# Nanobody design against a DUF1330 protein

An arginine on a β-strand, beside a helix rich in charged and polar side chains, marked the binding site on this DUF1330 domain-containing protein from Gammaproteobacteria. The binder was a 126-residue nanobody. All structures and outcomes here were computed, and none was measured.

Target sequence: MSKAYVLANVRVKDPARYKSSYQDHVGALVQKYHGTFLVRGGTKTDMENSFPYDRLIVIEFPSRQHAEDWYNDHDYQQLVTNAAPFIERTLVIIDGFTG

Starting nanobody: QVQLQESGGGLVQAGGSLRLSCAASGSILRILYMGWYRQAPGKEREFVAGIFSKGFTLYADSVKGRFTISRDNAKNTVYLQMNSLKPEDTAVYYCAVDVELRDGTPESDNNYRYYWGQGTQVTVSS

Structure prediction before any mutation:
């Protein structure tokens, strides 16, 4: 199985509530599905144009199925719902390069 | 630095019980989550149970109703009570914690750290 990647681009409207509703909990749920944060809100320098939002997240999963199972996890989806008022977000699952 | 110490593993007959403990120590601002995972030979490490700082618990379907997770916040210790044990529960059990470190930098989520224990063997004989 090839690895898969989650790329998320996030605008944080209320940092304190995003932290308590989402950031403090998400690590455990990523680990539940064998995910590894490769980028977790690190400082970004825009070399050509910008993403819509400032914050970028990259998570590596052992397979697309692991990433999908994580995203569809009922407890994870509750975190998404709880954080929704405090952020704007796009999120994609991307197959890894197998060459 | 954070260290995890598991204890309570051993050999038990099917239908029996064991209680695992895991104590966390080190430069910790907050323990956000404590959990148990297990790995049988030749298999991927799998989630067993977890508990968040505010008491919310998670269980793998295979252990629901048989295992109970709890924590003692004063001792930074998580417990796993394992009842009605089956041979399929035989594995090395690992404690894990998600923590917020004291005096970490706030520029990226670098204050968050995930640590693993050394593991404790549980063997359930038929």
């Amino acid at each position: 199985m090839s690895k898969a990647y989650v790329l998320a681009n996030v605008r944080v409207k209320d940092p304190a509530r995003y932290k308590s509703s989402y950031q403090d909990h998400v690590g455990a749920l990523v680990q539940k599905y064998h995910g590894t944060f490769l980028v977790r809100g690190g400082t970004k320098t825009d070399m050509e144009n910008s993403f819509p939002y400032d914050r970028l997240i990259v998570i590596e999963f052992p397979s697309r199925q692991h990433a999908e199972d994580w995203y569809n996890d009922h407890d994870y989806q509750q975190l998404v719902t709880n954080a929704a008022p405090f952020i704007e977000r796009t999120l994609v699952i991307i197959d890894g390069f197998t060459g | 630095q954070v260290q995890l110490q598991e204890s309570g593993g051993g050999l038990v007959q099917a239908g029996g019980s064991l209680r695992l403990s895991c104590a966390a120590s080190g430069s910790i601002l907050r323990i956000l989550y404590m959990g148990w995972y297990r790995q049988a030979p030749g298999k991927e490490r799998e989630f067993v149970a977890g508990i968040f700082s505010k008491g919310f618990t998670l269980y793998a379907d295979s252990v629901k109703g048989r295992f109970t997770i709890s924590r003692d916040n004063a001792k930074n210790t998580v417990y796993l009570q394992m009842n009605s044990l089956k041979p399929e529960d035989t594995a090395v059990y690992y404690c894990a914690v998600d923590v917020e470190l004291r005096d970490g930098t706030p520029e990226s989520d670098n204050n968050y750290r995930y640590y693993w224990g050394q593991g404790t063997q549980v063997t359930v004989s038929s």

Numbering ran sequentially along each chain, without an antibody scheme. Changes were always in the nanobody, and each variant was built on and compared with the working design, the best found up to that point.

Variant 1. R30P, E107I and Y114G altered CDR1 and CDR3. Arg30 had formed a salt bridge with target Asp24 near the like-charged Lys19, Glu107 had grazed Gly41 and Thr43, and Tyr114 had rested on Gln31. The result was a large predicted loss. The nanobody shifted, placing Ile107 against target Val12, Pro15 and Tyr18, while Pro30 and Gly114 held no lasting contact. Binder Tyr37 and Phe56 reached Gln31 and His25, but Asp109 lost Gln23 and Arg40. The new hydrophobic contacts apparently could not repay the lost charge pairing.

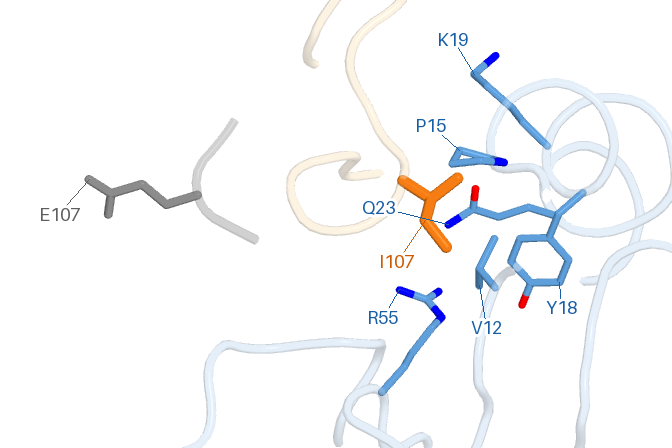
E107I near target Val12, Pro15, Tyr18, Lys19, Gln23 and Arg55, with the old side chain gray, the new one orange and target residues blue. Only one of the repeated predictions is pictured each time, with dashes for its possible hydrogen bonds; the text follows the consensus of the predictions, so the two can differ.

Variant 2. L58H, E100Q and Y114S replaced a CDR2 leucine lying on target Asp75, a CDR3 glutamate paired with Lys19 but close to Asp24, and the tyrosine on Gln31. The calculation strongly disfavored the set and found no reliable binding mode. Neutral Gln100 would ease repulsion from Asp24 but forfeit the salt bridge, possibly a poor trade.

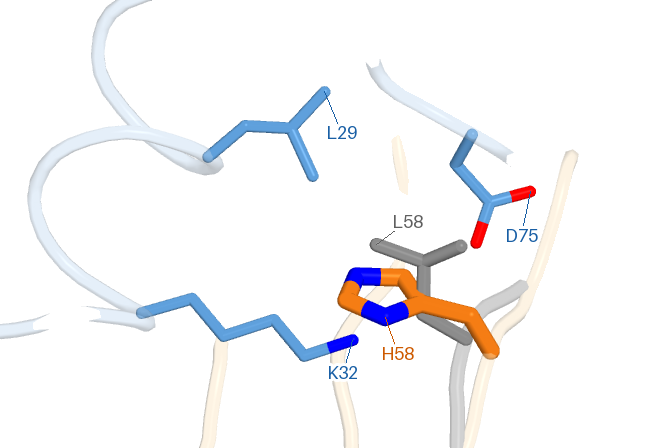
L58H with target Leu29, Lys32 and Asp75.

Variant 3. L32I and L58F swapped the leucines that lay against target Asp24 and Asp75 for other hydrophobic residues. The pair was expected to hurt badly, leaving the complex without a dependable model. Isoleucine branches nearer the backbone and phenylalanine is bulkier, so shape may have mattered at one or both sites.

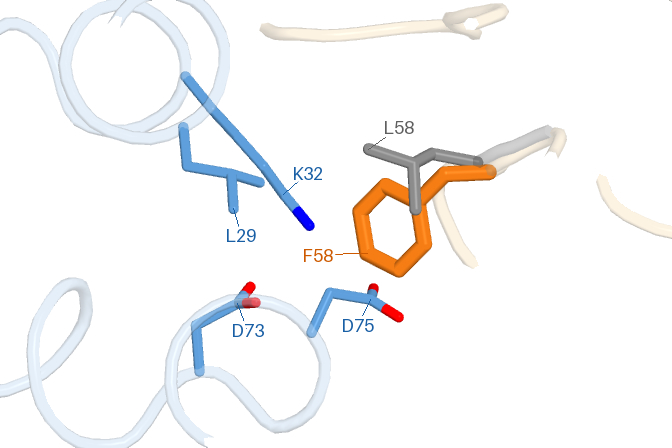
L58F with target Leu29, Lys32, Asp73 and Asp75.

Variant 4. L32H and F56N put polar groups in place of the CDR1 leucine on target Asp24 and a CDR2 phenylalanine that only brushed Asp75. This variant underperformed by a wide margin in silico and could not be placed with confidence. Since Phe56 had contributed little contact, the loss of Leu32 was the likelier cause.

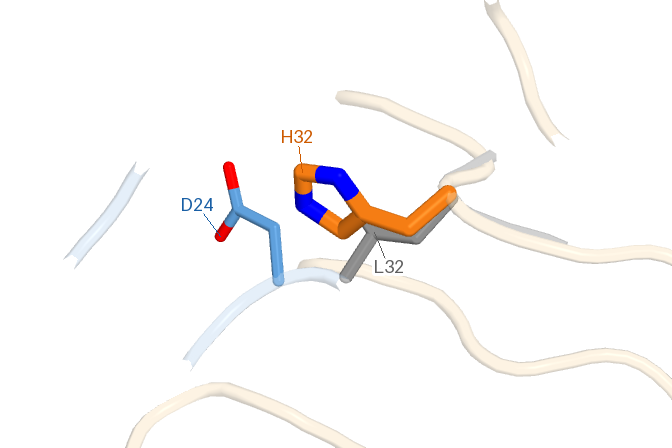
L32H beside target Asp24.

Variant 5. L32T, D109V and Y112D changed the leucine on target Asp24 and two well-connected CDR3 residues. Asp109 had formed salt bridges with Arg40 and Arg55 and hydrogen-bonded to Gln23 and the Arg40 backbone. Tyr112 had hydrogen-bonded to Lys19 and Asp24 while lying against Gln23 and Arg40. The combination was predicted to be very harmful, and no trustworthy complex emerged. Valine cannot pair with arginine, and Asp112 would probably have brought negative charge toward Asp24.

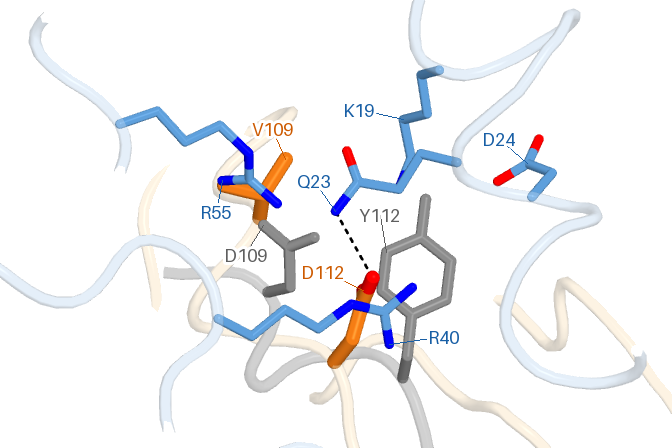
D109V and Y112D with target Lys19, Gln23, Asp24, Arg40 and Arg55.

Variant 6. L32I, L58Q and Y112L replaced the leucines on target Asp24 and Asp75 and the tyrosine between Gln23 and Arg40. A large predicted loss followed, with the binding position unresolved. Leu112 offered neither a hydroxyl for Lys19 and Asp24 nor a flat face for Arg40, which may have contributed.

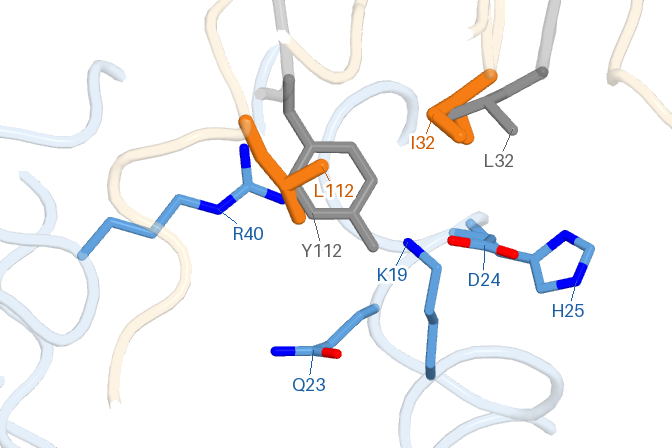
Y112L and L32I with target Lys19, Gln23, Asp24, His25 and Arg40.

Variant 7. D98M and D109Y removed CDR3 aspartates, the first skimming target Gly27 and Ala28 and the second paired with Arg40 and Arg55. The changes were heavily disfavored by the calculation, which gave no convincing arrangement. Tyrosine can stack on arginine but cannot balance its charge, plausibly the greater need here.

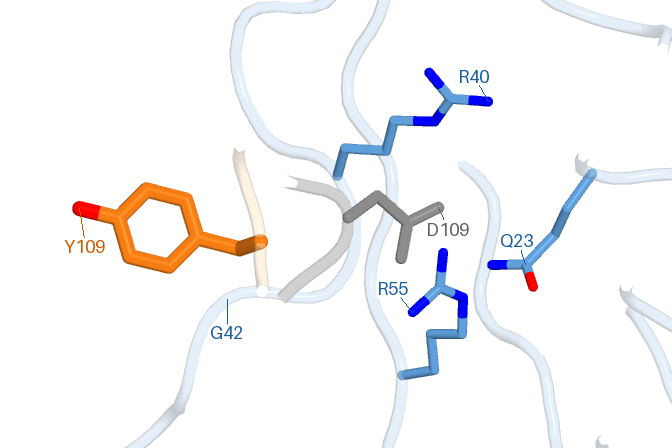
D109Y with target Gln23, Arg40, Gly42 and Arg55.

Variant 8. S108D added an acid where serine had lightly touched target Arg40, Gly41 and Gly42, and Y114S took the ring off Gln31. Together they were expected to hurt considerably, and the modelled placement was uncertain. Any attraction to Arg40 seemed insufficient, perhaps because serine left Gln31 uncovered.

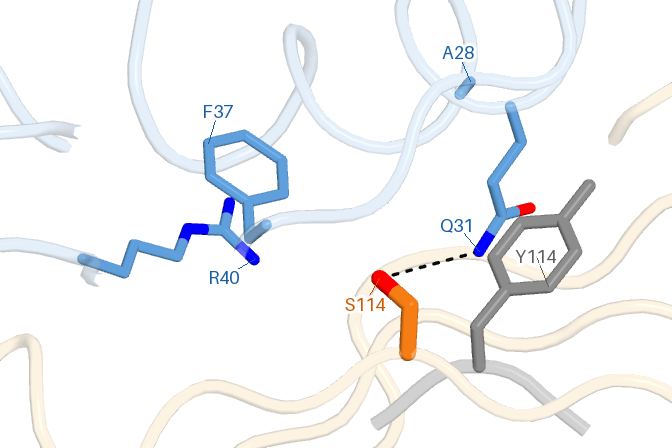
Y114S with target Ala28, Gln31, Phe37 and Arg40.

Variant 9. L32Y, D98P and E107N altered the leucine on target Asp24 and the acids that had passed close to Ala28 and Gly41. The variant fell far behind the working design in silico, without a credible binding mode. Tyrosine may have crowded Asp24, or proline may have distorted the base of CDR3.

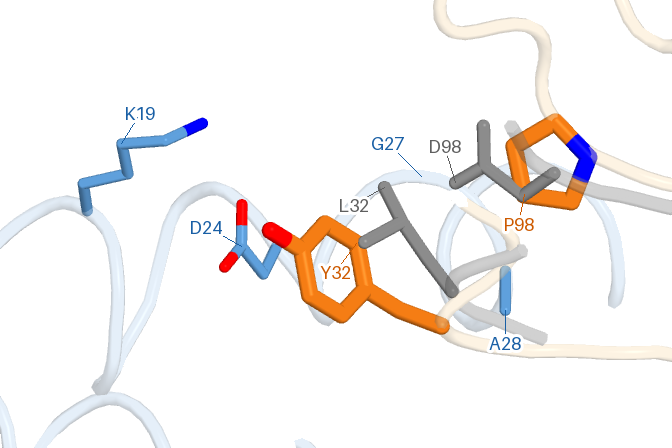
L32Y and D98P with target Lys19, Asp24, Gly27 and Ala28.

Variant 10. L32Y and L58H put rings where leucines had met target Asp24 and Asp75, and S108E replaced the serine at the edge of Arg40. The set was predicted to be highly harmful, and its orientation remained in doubt. As in variant 8, an acid at 108 did not offset the accompanying changes, though its own effect was unknown.

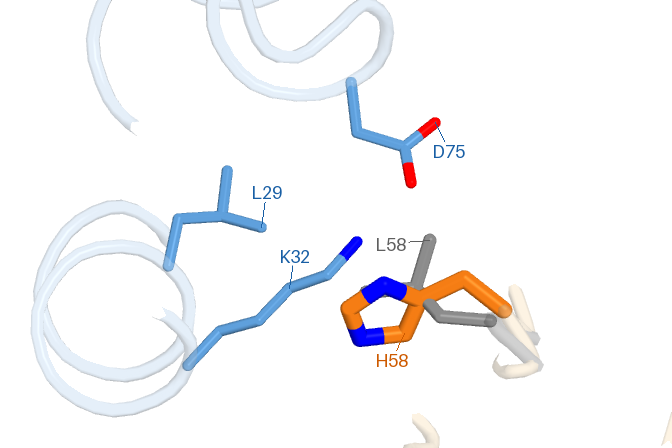
L58H with target Leu29, Lys32 and Asp75.

Variant 11. R30K kept a positive charge where arginine had paired with target Asp24, and Y114Q replaced the ring on Gln31 with an amide. The calculation disfavored this sharply and settled on no reliable complex. Lysine's shorter reach or the missing aromatic surface could have been responsible.

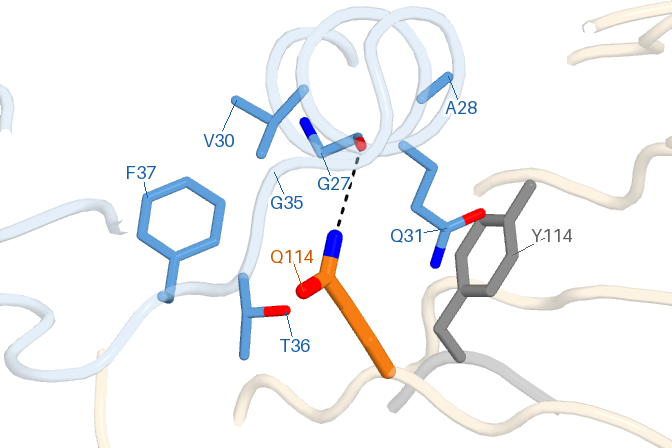
Y114Q with target Gly27, Ala28, Val30, Gln31, Gly35, Thr36 and Phe37.

Variant 12. F56I replaced the phenylalanine that brushed target Asp75, and Y114F removed the hydroxyl from the tyrosine on Gln31. This was a predicted gain, and the variant became the working design. Phe114 still lay on Gln31, while Ile56 had no persistent partner. The ring seemed sufficient for that contact, but the contacts did not explain the improvement or show which change produced it.

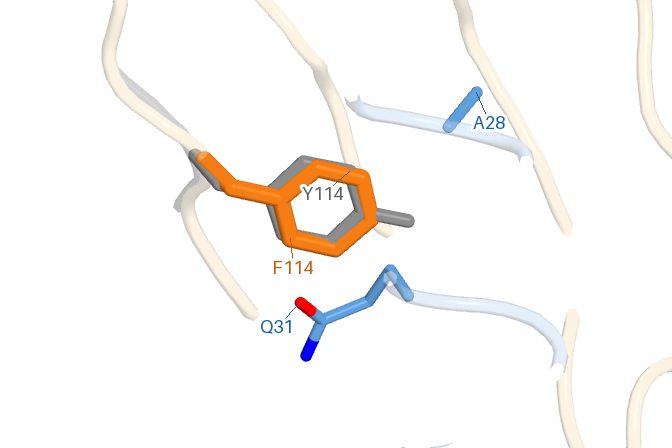
Y114F with target Ala28 and Gln31.

Variant 13. D109K reversed the charge facing target Arg40 and Arg55, and Y112Q replaced the tyrosine touching Lys19, Gln23, Asp24 and Arg40. The pair was expected to hurt severely, and no dependable placement was found. The arginines would probably have repelled lysine, and glutamine lacked tyrosine's reach and broad face.

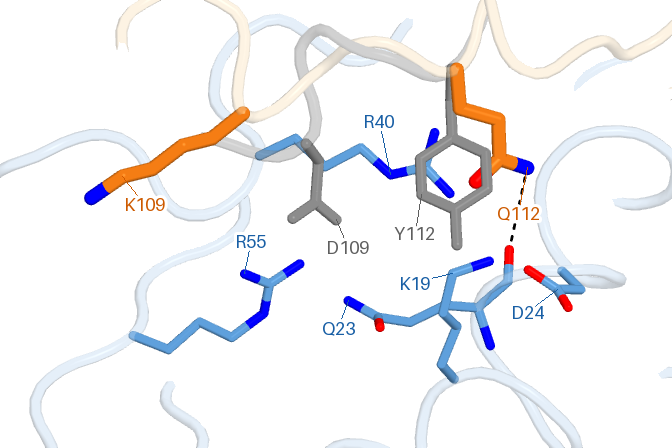
Y112Q and D109K with target Lys19, Gln23, Asp24, Arg40 and Arg55.

Variant 14. L32K offered a positive charge where leucine had rested on target Asp24, and F114H put a smaller, polar ring where phenylalanine had met Gln31. The outcome was a large predicted loss with an unresolved binding mode. Binder Arg30 already paired with Asp24, so lysine may have added little while sacrificing leucine's fit. Histidine may also have covered Gln31 less well.

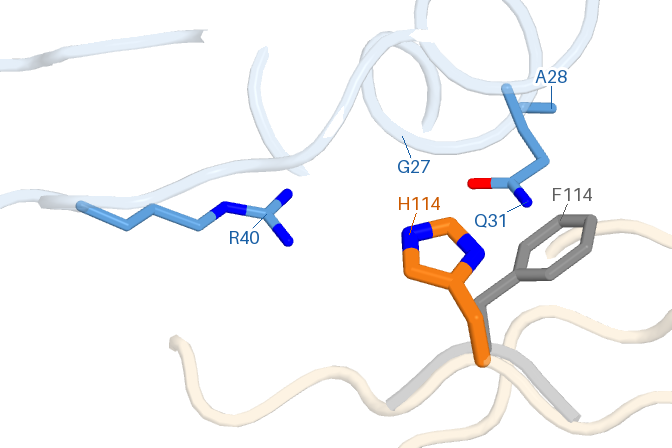
F114H with target Gly27, Ala28, Gln31 and Arg40.

Variant 15. Y33F trimmed the CDR1 tyrosine on target Ala28, K54D reversed a CDR2 charge with no regular partner, and D109E lengthened the acid held by Gln23, Arg40 and Arg55. The variant outperformed the working design in silico and replaced it, carrying all three changes forward. Phe33 stayed on Ala28, Asp54 hydrogen-bonded to His25, and Glu109 kept the salt bridges and the bond to Gln23 while also packing against that glutamine. Framework Tyr37 now hydrogen-bonded to the Ala28 backbone and leaned on Gln31. Closer seating along the helix was a plausible reason, though no single change could be credited.

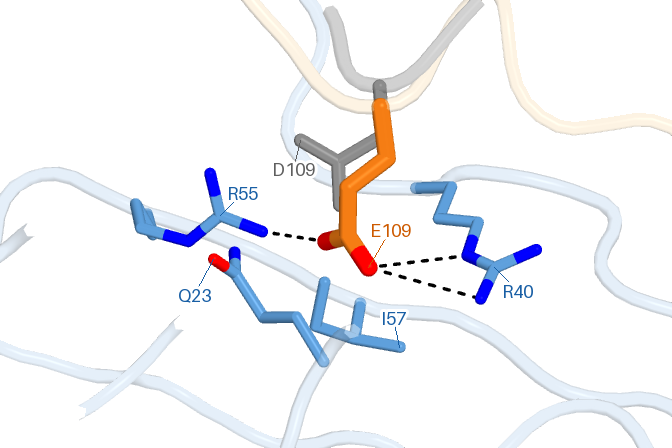
D109E with target Gln23, Arg40, Arg55 and Ile57.

Variant 16. L58R placed a positive charge where leucine had touched target Asp75, and E109N neutralized and shortened the acid paired with Arg40 and Arg55. These changes were predicted to be very harmful. The nanobody bound differently in the model, with Arg58 lying against target Lys13 and hydrogen-bonding to its backbone, and Asn109 only grazing Arg40. Losing the salt bridges may have released the original orientation.

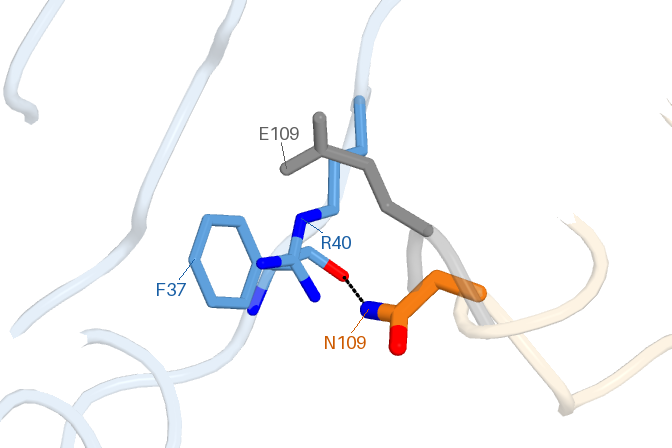
E109N with target Phe37 and Arg40.

Variant 17. F33Y, E109D and F114Y restored the starting residues at the contacts with target Ala28, the arginine pair and Gln31, keeping Asp54 and Ile56. The calculation strongly disfavored the reversal. The tyrosines retained their partners and Asp109 its salt bridges, but packing between position 109 and Gln23 disappeared, as did the contacts of binder Tyr37 with Ala28 and Gln31. At least one of the two phenylalanines or the longer acid therefore seemed to support the closer fit.

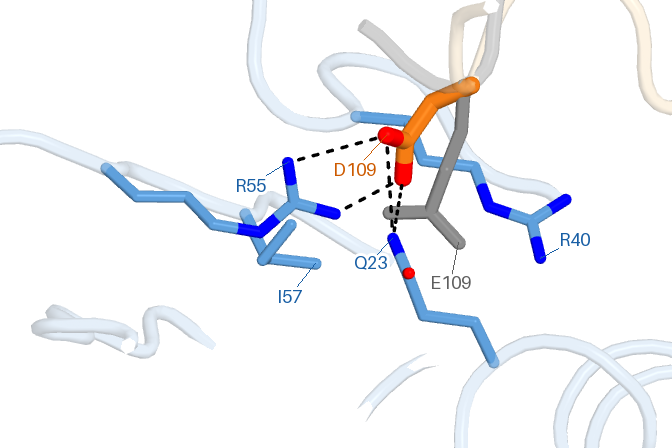
E109D with target Gln23, Arg40, Arg55 and Ile57.

The best design overall was variant 15, carrying Y33F, K54D, F56I, D109E and Y114F. It far outperformed the starting nanobody in silico, and its interface was predicted with confidence.

Final nanobody: QVQLQESGGGLVQAGGSLRLSCAASGSILRILFMGWYRQAPGKEREFVAGIFSDGITLYADSVKGRFTISRDNAKNTVYLQMNSLKPEDTAVYYCAVDVELRDGTPESENNYRFYWGQGTQVTVSS

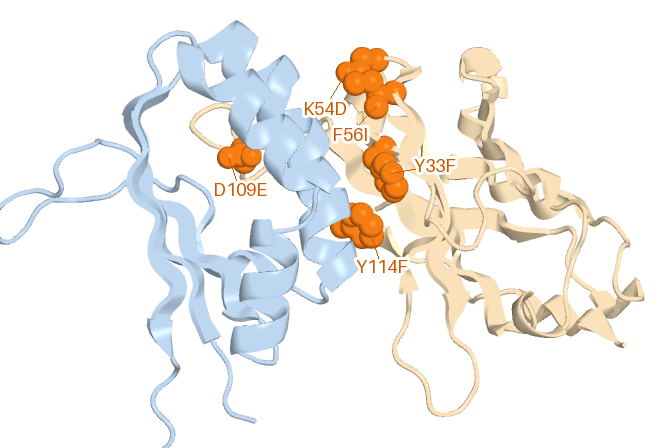
The final complex, with the target pale blue, the nanobody pale orange and side chains differing from the start as orange spheres.

The predictions favored a binder that paired with the target's charges and laid rings along its helix, although every variant combined changes, so individual preferences remained inferences. Target Arg40 and Arg55 called for an acid at binder position 109, with glutamate in the best design. Binder Tyr112 linked Lys19, Gln23, Asp24 and Arg40, supported by salt bridges from Arg30 to Asp24 and Glu100 to Lys19.

Along the helix, the favored combination placed binder Phe33 and Phe52 on Ala28, Phe114 on Gln31, Asp54 at His25 and Leu32 on Asp24, with Leu58 on Asp75 nearby. The framework contributed too, through Tyr37 and Trp116 at target Gln31, Phe47 at Lys32, and Glu44 and Arg45 at His34.

The changes to avoid, as far as the predictions went, were a neutral or positive residue at 109, replacement of Tyr112, and a small or more polar side chain in place of the six-membered ring at 114. Every variant that replaced Leu32 or Leu58 was also strongly disfavored, even when the newcomer was similarly hydrophobic or opposite in charge to the nearby target aspartate.